# Fitting a minibinder to a mannose transporter subunit

A phenylalanine sits in a loop of PTS mannose transporter subunit IID from Bacillales, its large ring followed by two glycines with no side chains at all. That loop and the nearby helices form the site for this 63-residue minibinder.

Target sequence: MIALIVATHGEFSREIVKSAEMIFGKQDNLETITFLPGEGIEELKEKYLLAMKHLDTSKGVLFMTDLFGGSPFNVAASVVLDHEEMEVITGTNLPMLVECFARRRTDDLKTLVPAISQTAIEGVKTLSGSLSLNEEEGDL

Starting binder sequence: SELTPEEMARAEKYFELGIKILEEKLPRGPNAEYQKAYEKILASPVKKGKALFEEFLKLDAGR

In the starting model, the binder's first helix ran from the target's F68 loop past F73 to L81. Its third helix met target residues I41, N74 and D82, and its tail reached H9 and S71.

A script chose the replacements, building each candidate on the best design so far. All structures and changes in binding were predicted by computation, and none was confirmed by measurement.

## 1. R63→Q

In the R63→Q variant, predicted recognition of the target was intact. The binder's last residue had hydrogen-bonded to target H9 and S71 through its backbone, and glutamine kept both partners, though it lost the bond to the S71 backbone. Main-chain contacts probably depend little on the side chain. The starting design stayed in place.

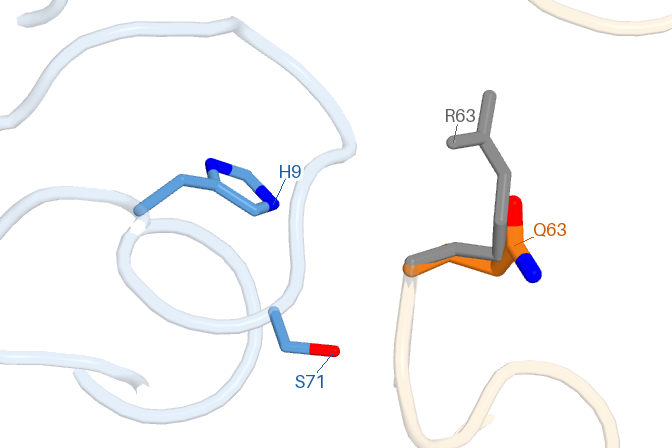
R63→Q beside target H9 and S71, with the old side chain in gray, the new one in orange and target residues in blue. Here and below, any dashes link polar atoms that lie close in one sampled model; the text follows the consensus of the predictions, so the two can differ.

## 2. K50→Y

K50→Y greatly weakened predicted affinity. The lysine, on the binder's third helix, had formed a salt bridge with target D82. Tyrosine is bulky and neutral, so it cannot supply that pairing of charges. The candidate could not be placed reliably on the target and was dropped.

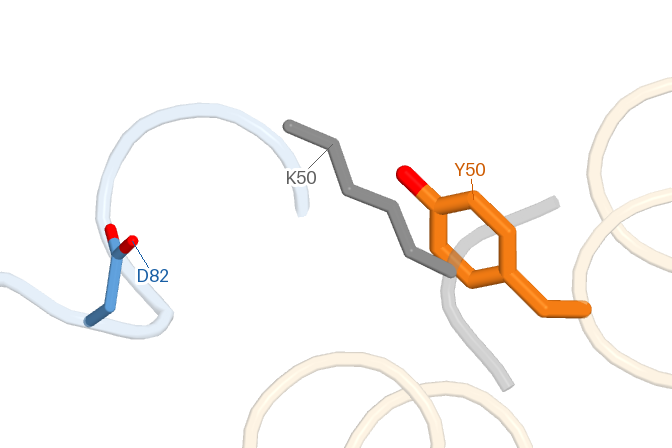
K50→Y beside target D82.

## 3. K20→A

The model suggested that K20→A left affinity about where it was. This first-helix lysine only grazed target F68, as did alanine, so the long side chain apparently contributed little. The replacement was not kept.

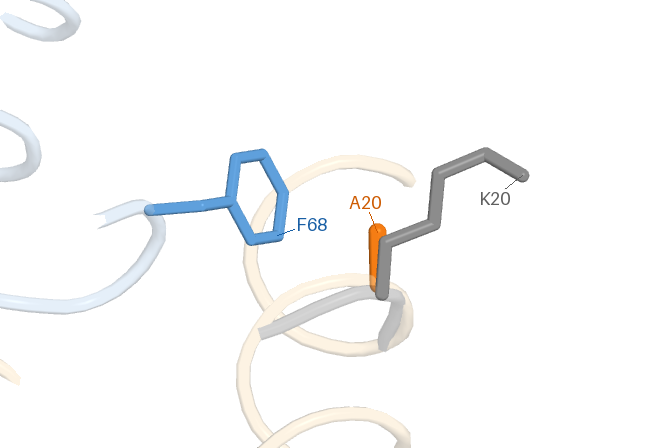
K20→A near target F68.

## 4. K13→F + E24→L

With K13→F + E24→L, predicted recognition was far poorer. On the binder's first helix, K13 had rested against target L81 and E24 against target F68. Hydrophobic replacements might seem natural for such partners, but no dependable binding arrangement emerged to show which caused the trouble. Both were discarded.

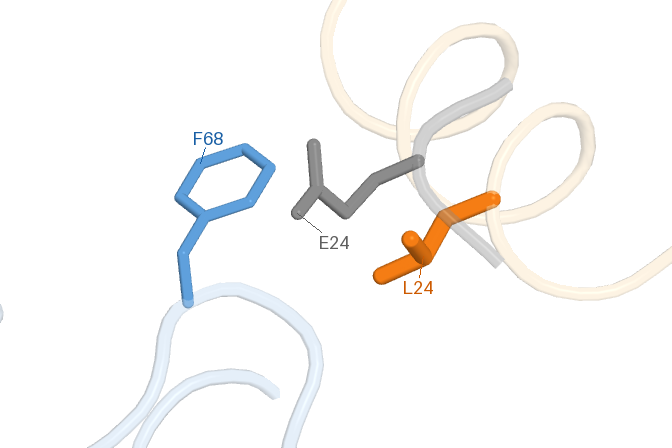
E24→L beside target F68.

## 5. K50→R + F56→Y

K50→R + F56→Y weakened predicted affinity. Arginine preserved the positive charge that had paired with target D82, while tyrosine added a hydroxyl to a third-helix ring that had only brushed target N74. The modelled complex was too uncertain to separate their effects. Keeping the charge was not enough in this pair, and neither replacement was retained.

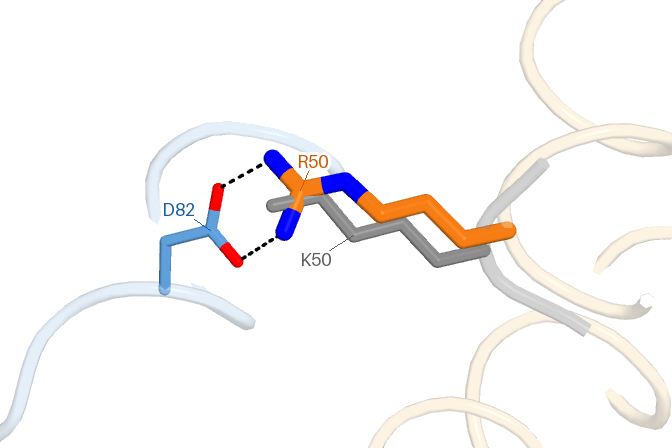
K50→R beside target D82.

## 6. L57→Y + K58→W

The model put affinity far lower after L57→Y + K58→W. Binder L57 had nestled against target I41 and N74, while K58 scarcely reached I41. Two large rings may have crowded this end of the third helix, though without a trustworthy structure that remains a guess. The pair was dropped.

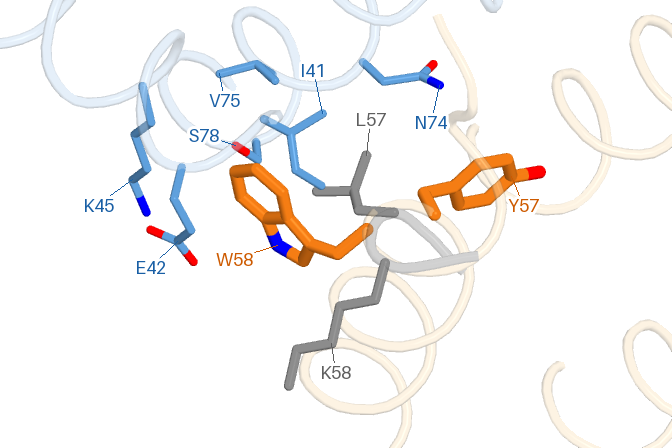
L57→Y + K58→W with target I41, E42, K45, N74, V75 and S78.

## 7. Y14→H + K50→M

In the Y14→H + K50→M variant, computed recognition was much poorer. Binder Y14 had lain against target S78 and L81 and hydrogen-bonded to D82, the same aspartate that paired with K50. Disturbing both partners of D82 could explain the result, but the candidate's placement was unresolved. It was set aside.

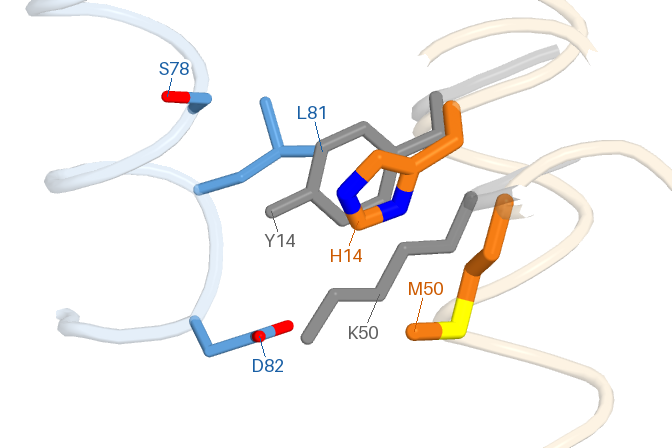
Y14→H + K50→M with target S78, L81 and D82.

## 8. K50→Q

K50→Q lowered predicted affinity. Glutamine is polar and flexible but uncharged, and it made no lasting contact with the target where lysine had reached D82. Because this replacement came alone, it suggested that the salt bridge itself was useful. Lysine stayed.

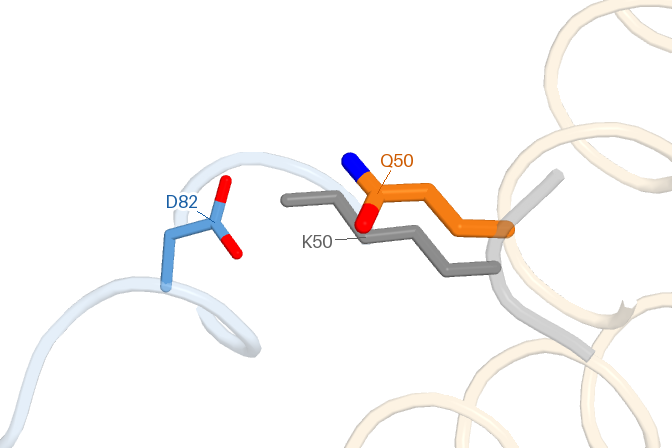
K50→Q beside target D82.

## 9. Y14→R

The model suggested that Y14→R left affinity far lower than before. Arginine could in principle pair with target D82, but the replacement removed the ring that had covered target S78 and L81. No reliable complex was obtained, so the lost packing is only a plausible cause. Tyrosine was retained.

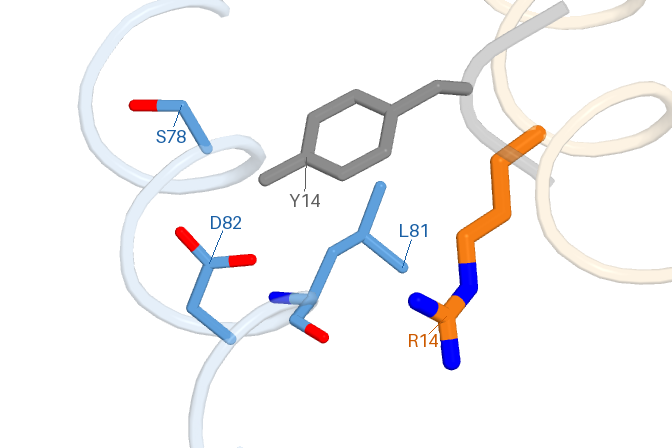
Y14→R laid onto the earlier design's pose, with target S78, L81 and D82.

## 10. E24→Y

In the E24→Y variant, predicted recognition was better. Both the old glutamate and the new tyrosine lay against target F68, so the likely difference was the quality of the contact. An aromatic ring offers phenylalanine a broad, flat surface without bringing a charge beside it. Leucine had been tried here only alongside K13→F, so its own effect was unknown. This candidate became the best design so far.

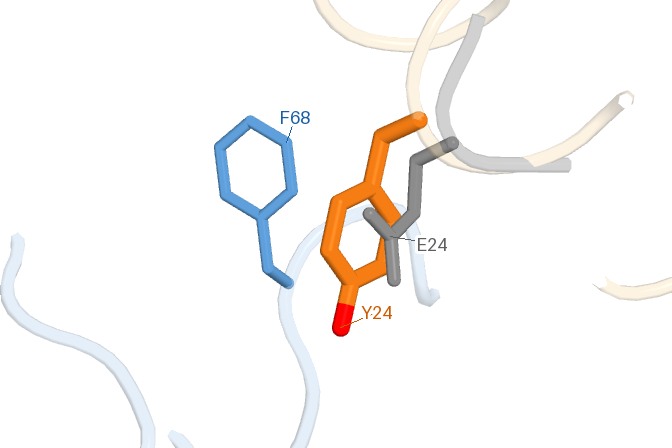
E24→Y beside target F68.

## 11. Y14→W

Y14→W left predicted affinity essentially as it was. Tryptophan gave up the hydrogen bonds to target D82 and the S78 backbone but still covered S78 and L81, and binder L17 gained a contact with target A77. Set beside the arginine result, this suggested that a large aromatic ring mattered more here than the hydroxyl. The design kept Y14.

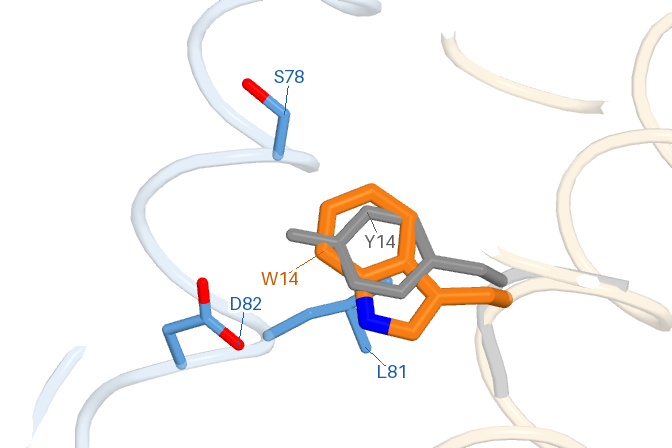
Y14→W with target S78, L81 and D82.

## 12. L57→M

The model put affinity higher after L57→M. Methionine kept leucine's contacts with target I41 and N74 and also reached V75 and S78. Its flexible, unbranched chain probably followed the surface more closely.

The gain came despite the loss of hydrogen bonds from binder D60 to target N74, from G62 to target S71, and from R63 to the S71 backbone. M57 joined Y24 in the best design so far.

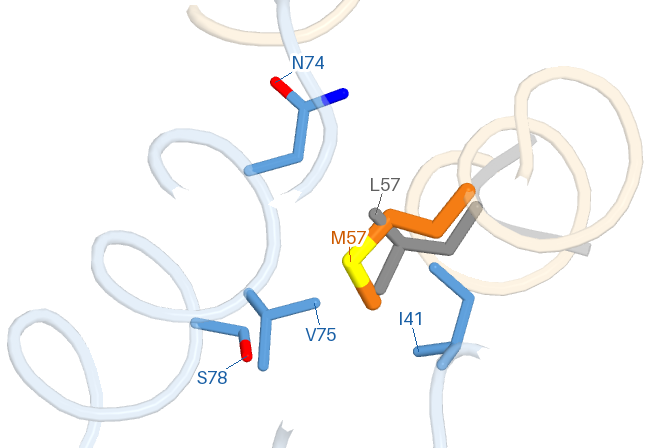
L57→M with target I41, N74, V75 and S78.

## 13. F53→S

With F53→S, predicted recognition was far poorer. The third-helix phenylalanine had pressed against target N74, whereas the small serine held no persistent contact. Binder K50 also lost its salt bridge to target D82, and M57 lost touch with target V75 and S78. The ring may therefore have helped position its neighbours, and it stayed in the design.

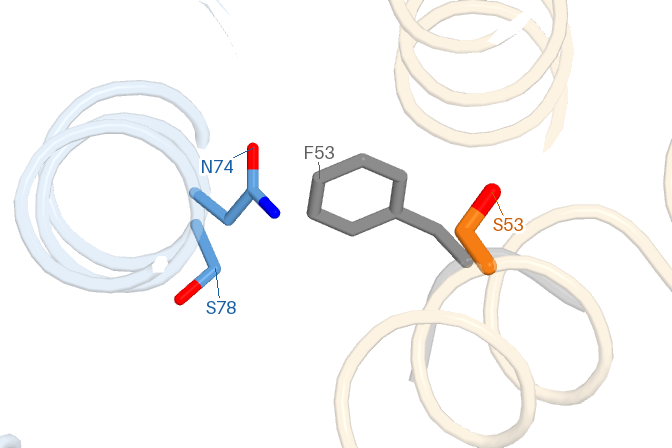
F53→S with target N74 and S78.

## 14. R63→Q

R63→Q, now made alongside Y24 and M57, left predicted affinity about the same. The backbone bond to target H9 persisted, while bonds returned between residue 63 and the target's S71 backbone and between binder D60 and target N74. The extra hydrogen bonds brought no evident benefit, and arginine remained.

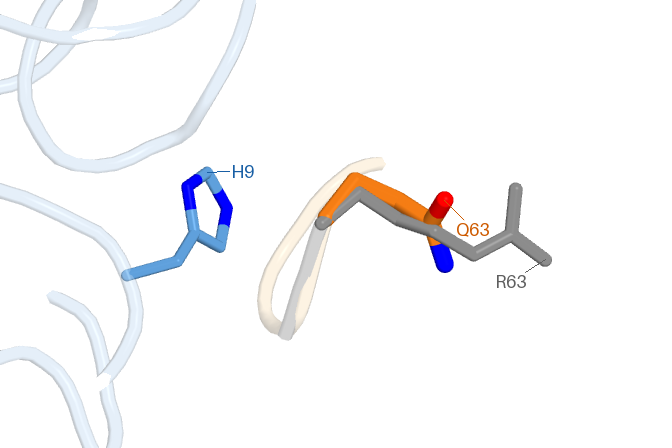
R63→Q beside target H9.

## 15. K13→W + M57→N

The model suggested that K13→W + M57→N left affinity lower than before. Tryptophan touched target L81 just as lysine had. The shorter, polar asparagine kept target I41 but lost N74, V75 and S78, while binder G62 regained its backbone bond to target S71. Reduced packing at position 57 is a likely cause, although tryptophan's share was not isolated. Neither was adopted.

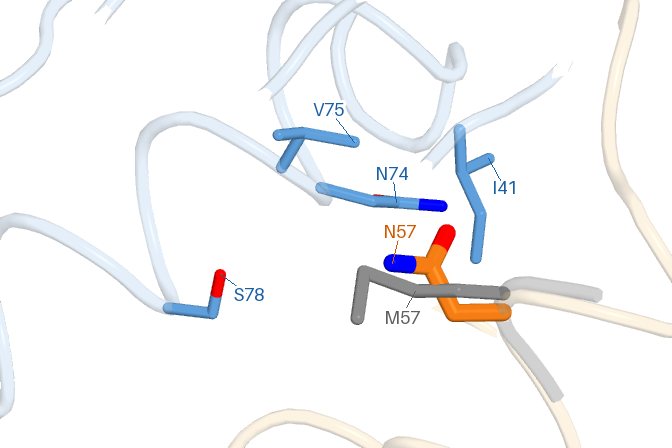
M57→N with target I41, N74, V75 and S78.

## 16. F53→Y + D60→N

In the F53→Y + D60→N variant, predicted recognition was better. Tyrosine preserved the ring against target N74 and added a hydrogen bond to that residue's backbone. Binder D60 had only skimmed the target, but asparagine bonded to the backbone of target G69 and, through its own backbone, to target S71.

Both new side chains can donate a hydrogen bond to a backbone carbonyl, which phenylalanine and charged aspartate cannot. Either or both may have produced the gain, and they entered the best design so far together.

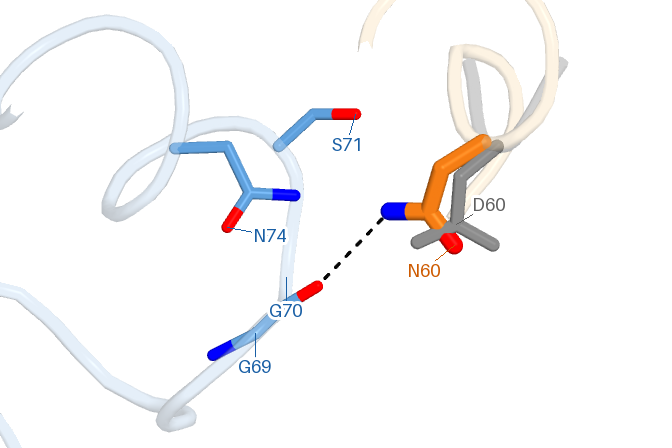
D60→N with target G69, G70, S71 and N74.

## 17. T4→S

T4→S made no appreciable difference to predicted affinity. This position lies in a loop near the start of the binder, where neither threonine nor serine had any sustained contact with the target. The replacement was not carried forward.

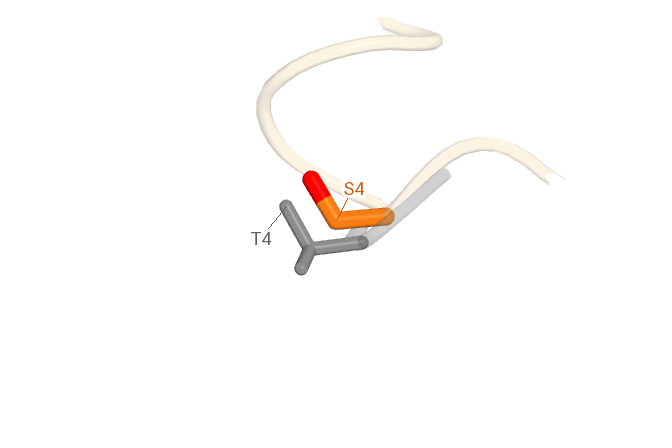
T4→S, with no target residue close enough to be drawn.

## The resulting design

The best design overall was candidate 16, carrying E24→Y + F53→Y + L57→M + D60→N. It was predicted to bind far better than the starting design, and its interface was modelled with confidence.

Final binder sequence: SELTPEEMARAEKYFELGIKILEYKLPRGPNAEYQKAYEKILASPVKKGKALYEEFMKLNAGR

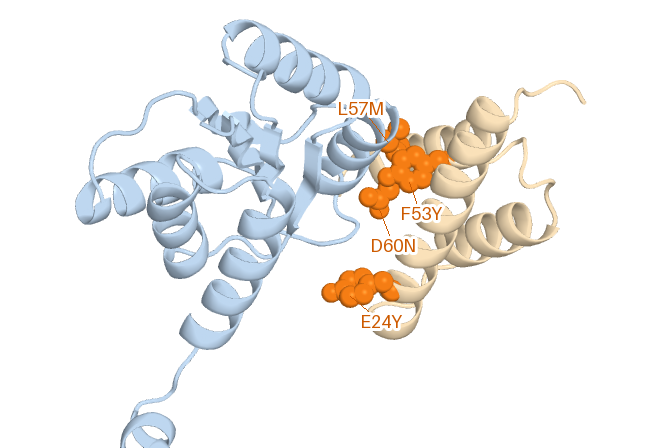
The final complex, with the target in pale blue, the binder in pale orange and side chains that differ from the start as orange spheres.

## What this target wants from a binder

Along the binder's first helix, the predictions favor aromatic rings at two places: tyrosine at 24 against target F68, and tyrosine or tryptophan at 14 against target S78 and L81. Between them, binder L17 and I21 covered target F73, while nearby K25 bonded to the backbone of target G69, though these positions were never varied.

On the third helix, they favor lysine at 50 opposite target D82, which also paired with binder R10 in the final model. Position 53 appears to need a ring against target N74, and position 57 did best with a flexible methionine spanning target I41, N74, V75 and S78. Tyrosine at 53 and asparagine at 60, both bonding to the target's backbone, were favored as a pair. Binder positions 4, 20 and 63 tolerated the replacements tried.

The predictions argue against removing the charge at 50, putting arginine at 14 or shrinking 53 to serine. Large rings at 13, or at 57 and 58, also call for caution, although they were tested only in paired replacements.